The starting design was a 70-residue minibinder against a bacterial transcriptional regulator of the AsnC family.

Target sequence: MYKDLQLKIIERLRHDGRASLREIAQELDTSATTVSKHVERLEEQGILRGFKPILDYSKLGFPITIVTQIKAKGNLIPKIVETLKQDDCLTHVYEITGEFDILAIGKFRDQESMNREIKRLLGHPAIEETNTSVVLSIVKEDAEIRLQ

Starting binder: GRLEKLSPRLRKLLRNMLRMRKLEPGWSFNVVRKSGEVLSYKTADQVKEWVEKNPEDVEDLFISNHLKKQ

Predicted starting complex, target first:
């Protein structure tokens, strides 16, 4: 369970990751030293994993999004997971239950690059089957949920 | 305008599907009928033609590729 102040610091940083510790301290009626100690603790606990810009990949020239499910051979899932960790076309990779073993989300510049990646995946010796859908509409792509 | 009978959501999906015209073999362009039946075509234009003739019978649209090793 997070302390109330730690939660407020998290919420402020979620709103603006560029907020200074002094700015946060002023808003929460506390010292910059106190905020700094809480941020340090959040980092040590692995709750705060870092800061990255939030990007619109379509505006960056990657307008194609796919969702692909992958069925792997028997006990080869650890091998394919390792390969997929290194795959720069994929923004998310999950081990799942059911008929398929892995669900991944990919972003591409064009149809050619998308098709090349799908062919490359099926060519992997650990992969038996792929089932891919093109995302026709991105309704929400936030990394945030309600914390309370 | 037979497409005007589609909901705004379905018109958006069809428009975006048409941006993906004529994919390589293995891709299908699909219409889900109100009955639940899925009609699969090789091109977005084939979907457009069907939807234009049957706009009130469209439940959903999607593009898929399902590949298995032999």

The binder's third strand, from Ile63 to Lys69, paired backbone to backbone with the target strand running from Glu128 to Val134. The binder's first helix covered target Leu136, the following loop reached target Gln111 and Asn115, and binder Trp27 lay against target Met114, Ile118, Thr132 and Val134. All structures and outcomes here are model predictions, and experiments might disagree.

## Mutant 1: Ser64 to Glu

Ser64, on the binder's pairing strand, only grazed target Thr132 and Ser133. With Glu there, the modelled interaction got stronger. The longer side chain lay against target Asn131 and hydrogen-bonded to it, probably reaching a polar partner that serine was too short for. This mutant became the baseline, the design on which further substitutions were made.

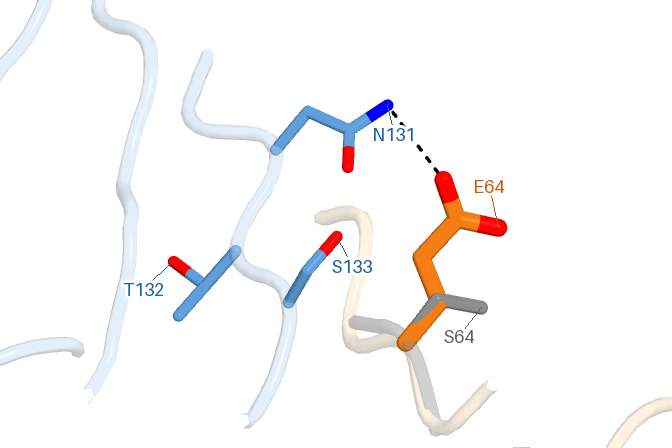
Ser64 to Glu beside target Asn131, Thr132 and Ser133, with the old side chain gray, the new one orange and target residues blue. In every panel, a dashed line is a polar contact in that particular model; some don't hold up in repeat predictions, and the text doesn't count them.

## Mutant 2: Lys69 to Tyr

Binder Lys69 hydrogen-bonded to the backbone of target Leu122, His124 and Ile127, where a helix runs into a loop. The Tyr mutant was predicted to bind worse. It kept the strand pairing with Glu128 and the bond to Leu122, but lost those to His124 and Ile127. A hydroxyl presumably could not serve several backbone carbonyls as lysine's charged amine could.

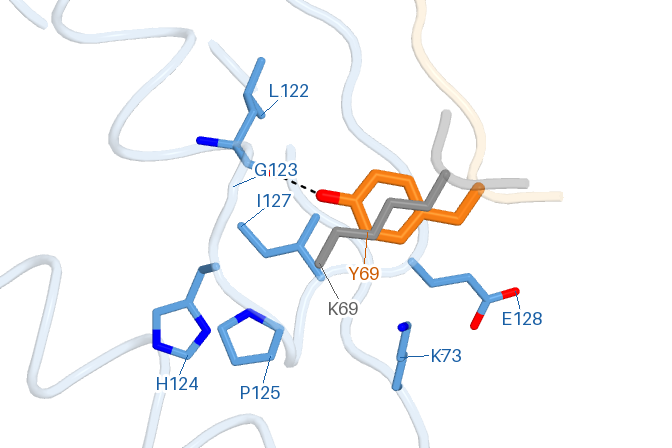
Lys69 to Tyr near target Leu122, His124, Ile127 and Glu128.

## Mutant 3: Glu24 to Asp, Leu67 to Met

Glu24, in the binder's loop, rested on target Asn115, while strand residue Leu67 touched target Leu122 and paired with Thr130. The double mutant ranked about level with the baseline and was not kept. Asp24 hydrogen-bonded to Asn115 and formed a salt bridge with target Lys119, and Met67 reproduced the leucine's contacts. Both substitutions preserved the side chain's character, which may explain the small effect.

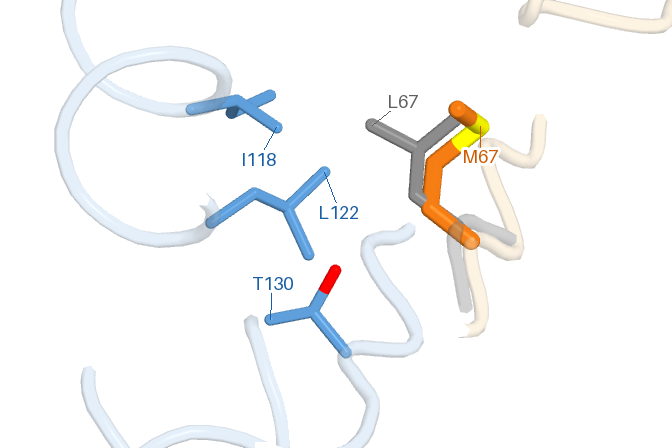
Leu67 to Met with target Ile118, Leu122 and Thr130.

## Mutant 4: Lys22 to Glu

Binder Lys22, in the same loop, made only glancing contact with target Gln111. Reversing its charge left predicted binding essentially unchanged. Glu22 was just as marginal, suggesting that charge mattered little here, and the baseline kept its lysine.

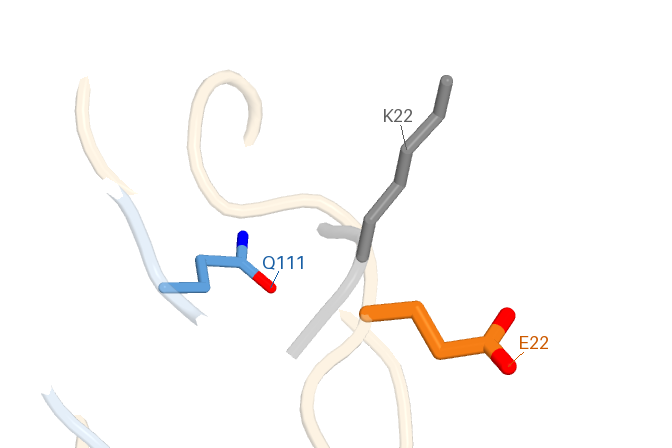
Lys22 to Glu beside target Gln111.

## Mutant 5: Glu24 to Tyr

This substitution put an aromatic ring where binder Glu24 had leaned on target Asn115. The mutant ranked lower. Tyr24 still touched Asn115, but binder Glu64 no longer rested against target Asn131. An acid may suit this polar spot near target Lys119 better than a bulky, uncharged ring.

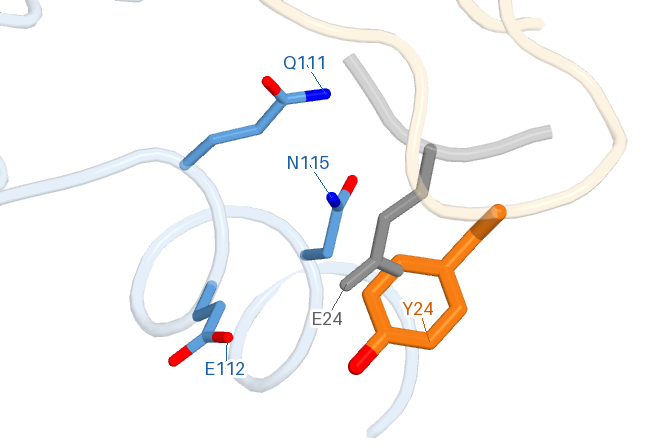
Glu24 to Tyr with target Gln111, Glu112 and Asn115.

## Mutant 6: Ile63 to Gly

Binder Ile63 paired with the backbone of target Val134 and set its side chain against Val134 and Leu136. The Gly mutant was a far poorer predicted binder, and no reliable bound arrangement emerged. Glycine removes the hydrophobic side chain and favors strands much less than isoleucine, so packing and pairing may have suffered together.

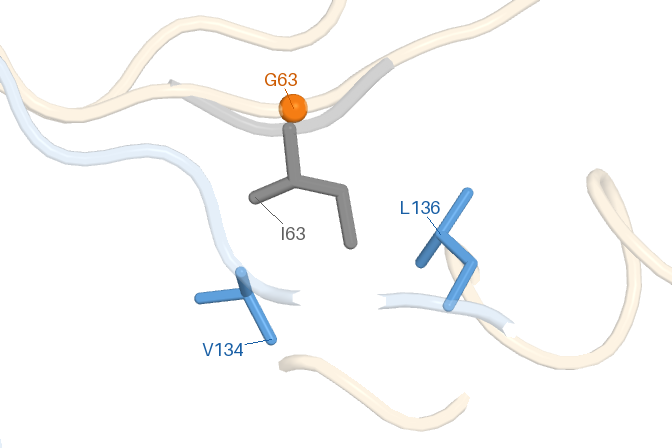
Ile63 to Gly next to target Val134 and Leu136.

## Mutant 7: Lys69 to Glu

Here an acid replaced the binder lysine that bonded to the backbone of target Leu122, His124 and Ile127. The modelled interaction got weaker. Glu69 stayed paired with Glu128 and found a salt bridge with target Lys73, but the bonds to the helix end disappeared, as did the one from binder Lys12 to target Ser137. A carboxylate cannot donate hydrogen bonds to carbonyls, so this result, like the tyrosine one, pointed to the value of the amine.

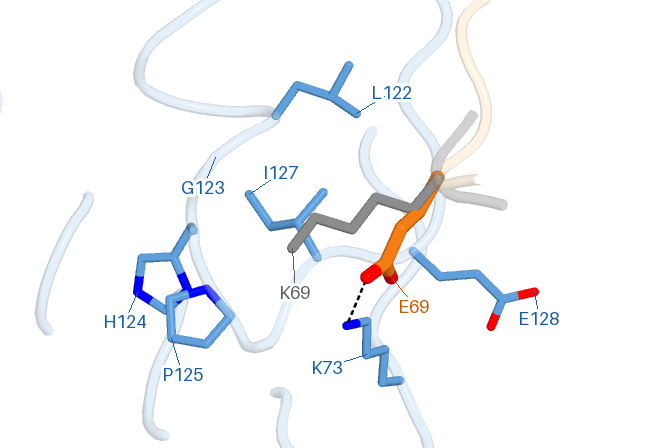
Lys69 to Glu with target Lys73, Leu122, His124, Ile127 and Glu128.

## Mutant 8: Leu13 to Phe, Glu24 to Ile

Leu13, on the binder's first helix, touched target Leu136, and binder Glu24 touched target Asn115. Substituting both was inferior by the score. The new residues kept those partners, but binder Asn16 stopped packing against Leu136 and binder Met20 drew away from target Ile64. Losing the acid at position 24 would fit the Tyr24 result, though this pair could not separate the two effects.

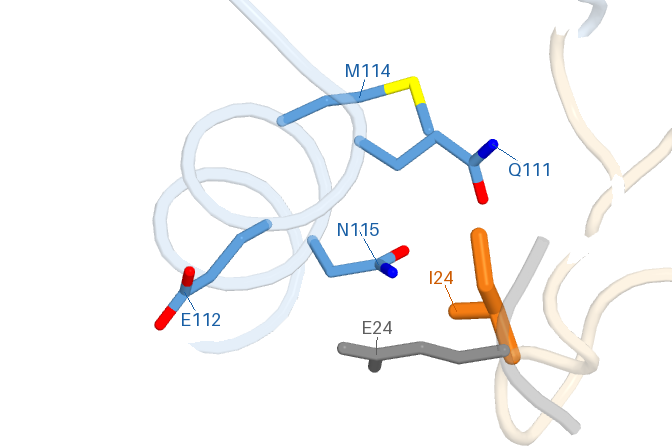
Glu24 to Ile among target Gln111, Glu112, Met114 and Asn115.

## Mutant 9: Leu61 to Asp, Asn65 to Phe

Both positions lay on the binder's pairing strand, where Leu61 brushed target Leu136 and Asn65 shared backbone hydrogen bonds with target Thr132. The mutant ranked far lower and could not be placed on the target with confidence. Asp61 may have put a charge where the binder's fold needed a hydrophobic group, or Phe65 may have crowded the interface.

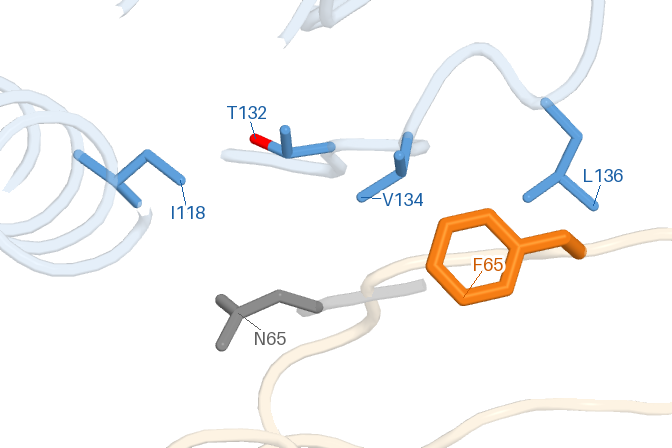
Asn65 to Phe, with the mutant laid onto the earlier design's pose, near target Ile118, Thr132, Val134 and Leu136.

## Mutant 10: Leu13 to Phe, Leu67 to Ile

These binder leucines touched target Leu136 and Leu122, respectively. Predicted binding hardly moved, and the baseline stayed. Phe13 reached target Ser137 as well as Leu136, binder Asn16 again lost its packing on Leu136, and Ile67 behaved like leucine. Since Phe13 was tolerated here, Ile24 looked the likelier cause of the drop in mutant 8.

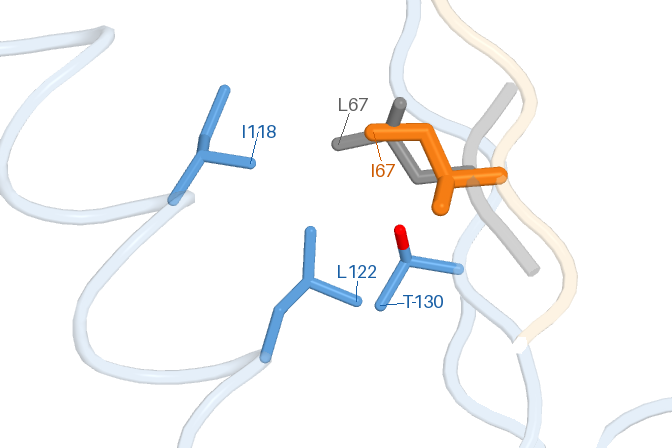
Leu67 to Ile with target Ile118, Leu122 and Thr130.

## Mutant 11: Arg19 to Lys, Lys22 to Leu

Arg19, at the end of the binder's first helix, had no consistent target contact, and Lys22 only skimmed target Gln111. This mutant was predicted to bind better and became the baseline. Leu22 settled against Gln111, and the backbones of binder Lys19 and Arg21 hydrogen-bonded to it. Meanwhile binder Asn16, Met20 and Leu23 lost packing against target Leu136, Ile64 and Gln111, respectively. The loop seemed to have refitted around Gln111, though neither substitution could be credited alone.

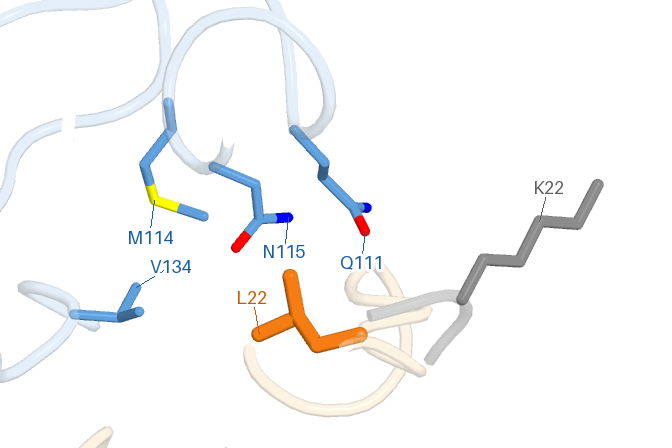
Lys22 to Leu, with the old binder laid onto the new pose, near target Gln111, Met114, Asn115 and Val134.

## Mutant 12: Pro25 to Glu

Pro25 sat in the binder's loop without a lasting target contact. The Glu mutant ranked much the same and was set aside. Glu25 found no partner either, and the loop apparently did not depend on proline's rigidity.

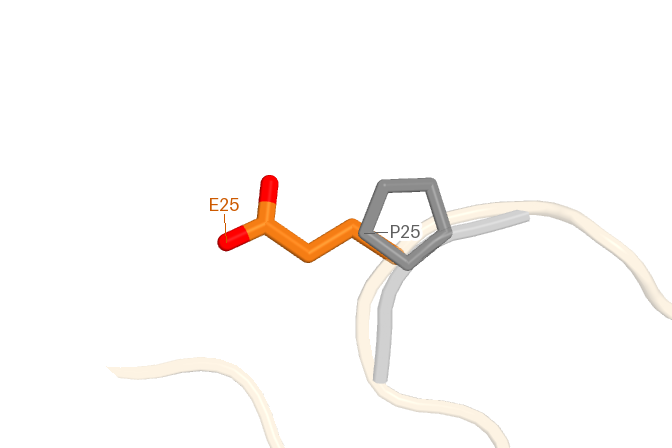
Pro25 to Glu, with no target residue close enough to draw.

## Mutant 13: Met20 to Tyr, Asn65 to Gln

Binder Met20 lay against target Gln111 and Val134, and binder Asn65 paired with target Thr132. Together the substitutions made a better predicted binder, and both were carried forward. Tyr20 kept the methionine's partners and also reached target Ile64, while Gln65 preserved the pairing. Binder Trp27 gained packing on Thr132, and binder His66 hydrogen-bonded to target Asn131 while leaving Glu129. The ring plausibly covered the hydrophobic patch more fully, but Gln65 may also have contributed.

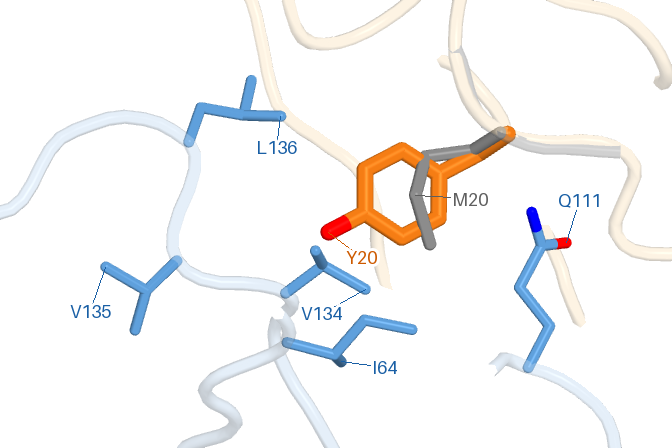
Met20 to Tyr against target Ile64, Gln111, Val134, Val135 and Leu136.

## Mutant 14: Lys48 to Arg, Lys68 to Arg

Lys48, on the binder's second helix, had no regular target contact, whereas strand residue Lys68 lay along target Glu129. The modelled interaction was about as strong as before, so neither arginine was kept. Arg48 stayed out of the interface. Arg68 made a salt bridge with Glu129, but binder His66 lost its hydrogen bond to target Asn131.

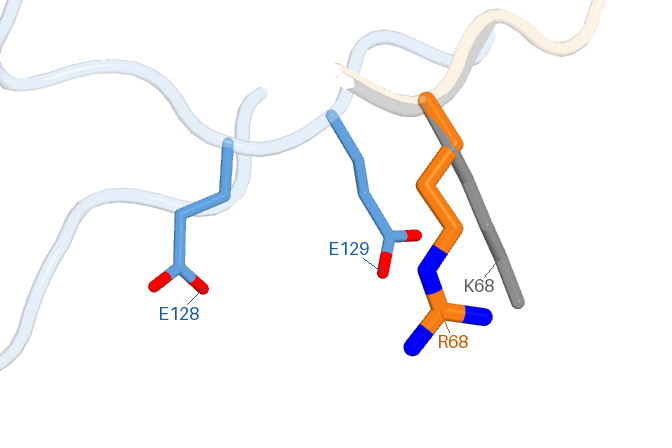
Lys68 to Arg beside target Glu128 and Glu129.

## Mutant 15: Lys68 to Arg

This time binder Lys68, the neighbor of target Glu129, was substituted alone. The mutant was on a par with the baseline and was not adopted. The same salt bridge appeared and the same His66 bond vanished, so Arg68 was enough to cause that exchange. Gain and loss may simply have cancelled.

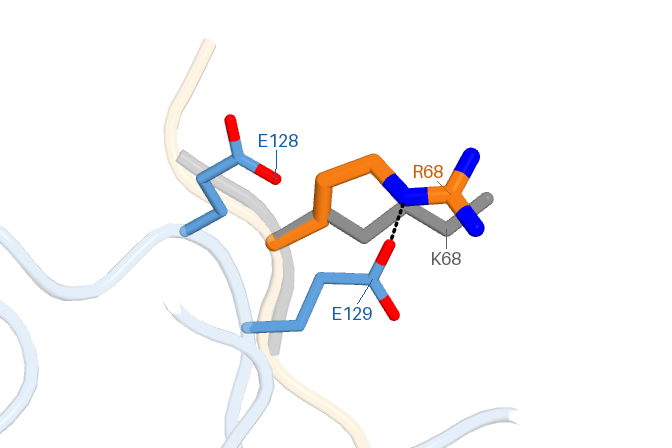
Lys68 to Arg on its own, near target Glu128 and Glu129.

## Mutant 16: Asn16 to Gly, Leu61 to Gln

Binder Asn16 touched target Leu136 and hydrogen-bonded to its backbone, and binder Leu61 sat at the fringe of the same residue. The mutant was predicted to bind far worse, with no trustworthy pose. Glycine removes the bonding side chain and tends to destabilize helices. However, mutant 9 had also made position 61 polar, so Leu61 may have mattered more than its slight contact implied, perhaps by supporting the fold.

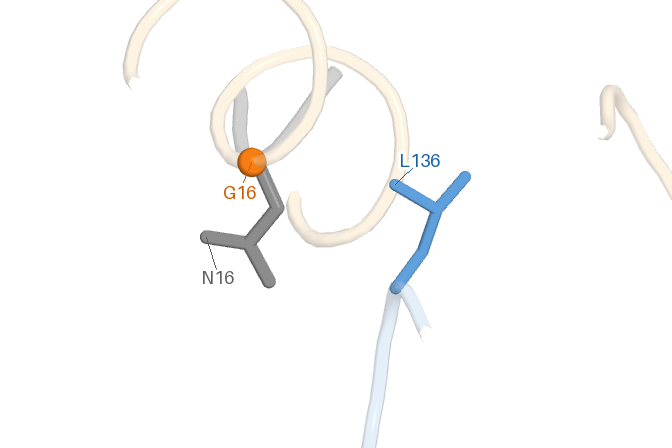
Asn16 to Gly, with the mutant laid onto the earlier design's pose, beside target Leu136.

## Mutant 17: Glu49 to Asp, Lys68 to Arg

Glu49, on the binder's second helix, did not engage the target, while binder Lys68 touched target Glu129. The ranking showed no real change, and the baseline stood. Asp49 made no steady contact, and Arg68 again bridged to Glu129. No loss of the His66 bond was seen this time, so perhaps this salt bridge was simply worth little.

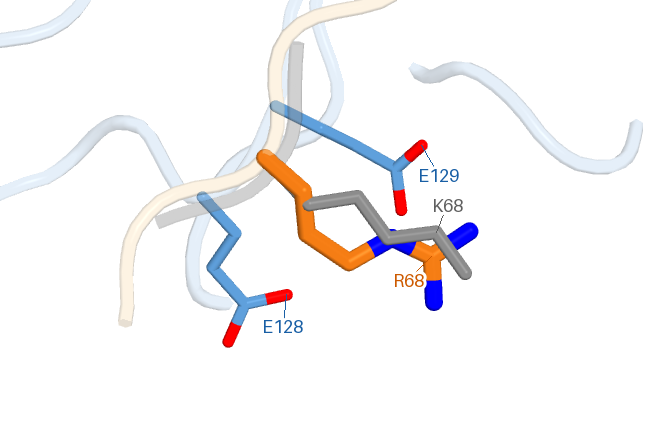
Lys68 to Arg with target Glu128 and Glu129.

## Mutant 18: Glu59 to Gln

Glu59, early in the binder's third strand, had no persistent target partner. Removing its charge made no appreciable difference to predicted binding, and the substitution was dropped. Gln59 also stayed clear of the target, which probably explained the indifference.

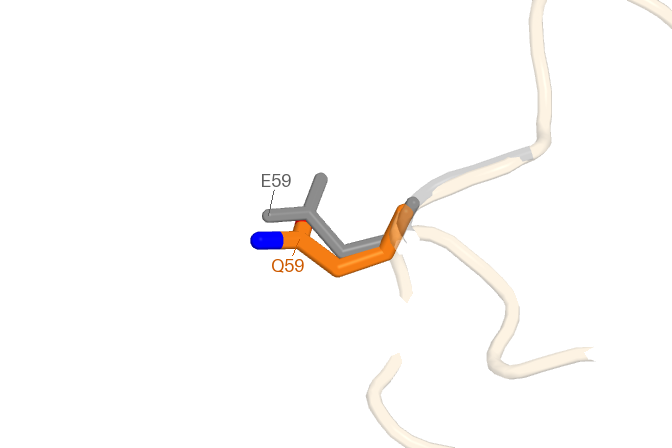
Glu59 to Gln, with no target residue near enough to draw.

## The resulting design

The best design was mutant 13, carrying Arg19 to Lys, Met20 to Tyr, Lys22 to Leu, Ser64 to Glu and Asn65 to Gln. It ranked far higher than the start, and its interface was predicted with confidence. Target Asn131 was by then engaged by binder His66, with Glu64 no longer among the steady contacts.

Final binder: GRLEKLSPRLRKLLRNMLKYRLLEPGWSFNVVRKSGEVLSYKTADQVKEWVEKNPEDVEDLFIEQHLKKQ

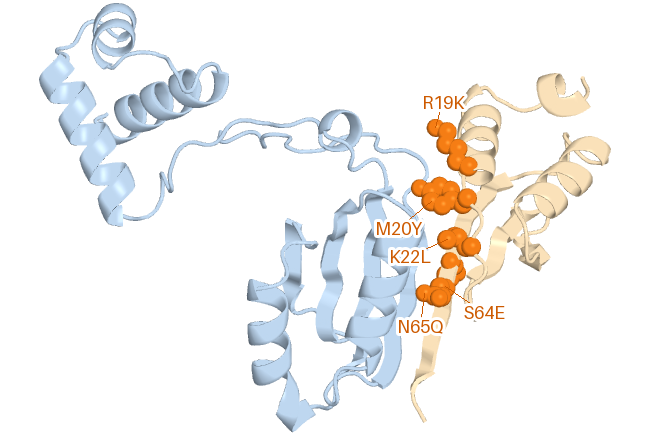
The whole final complex, with the target pale blue, the binder pale orange and side chains that differ from the start as orange spheres.

## What the predictions favored

The predictions favored a binder strand paired along target Glu128 to Val134, with hydrophobic side chains covering the adjacent surface. Binder Ile63 served target Val134 and Leu136, and Leu, Met or Ile at binder position 67 suited target Leu122. Binder Trp27, never varied, covered target Met114 and Ile118, while Leu13, Asn16 and Met17 gathered around target Leu136.

Among polar groups, they favored Lys at binder position 69 for the backbone at the target's helix end, an acid at 24 beside target Asn115, and a hydrogen-bonding partner for target Asn131. Around target Gln111, Tyr20 and Leu22 each belonged to a favorable pair of substitutions.

They argued against Gly at binder position 63, Tyr or Glu at 69, and Tyr or probably Ile at 24. Polar residues at 61, Gly16 and Phe65 were also suspect, though seen only in pairs. Extra salt bridges and substitutions away from the interface brought no predicted gain.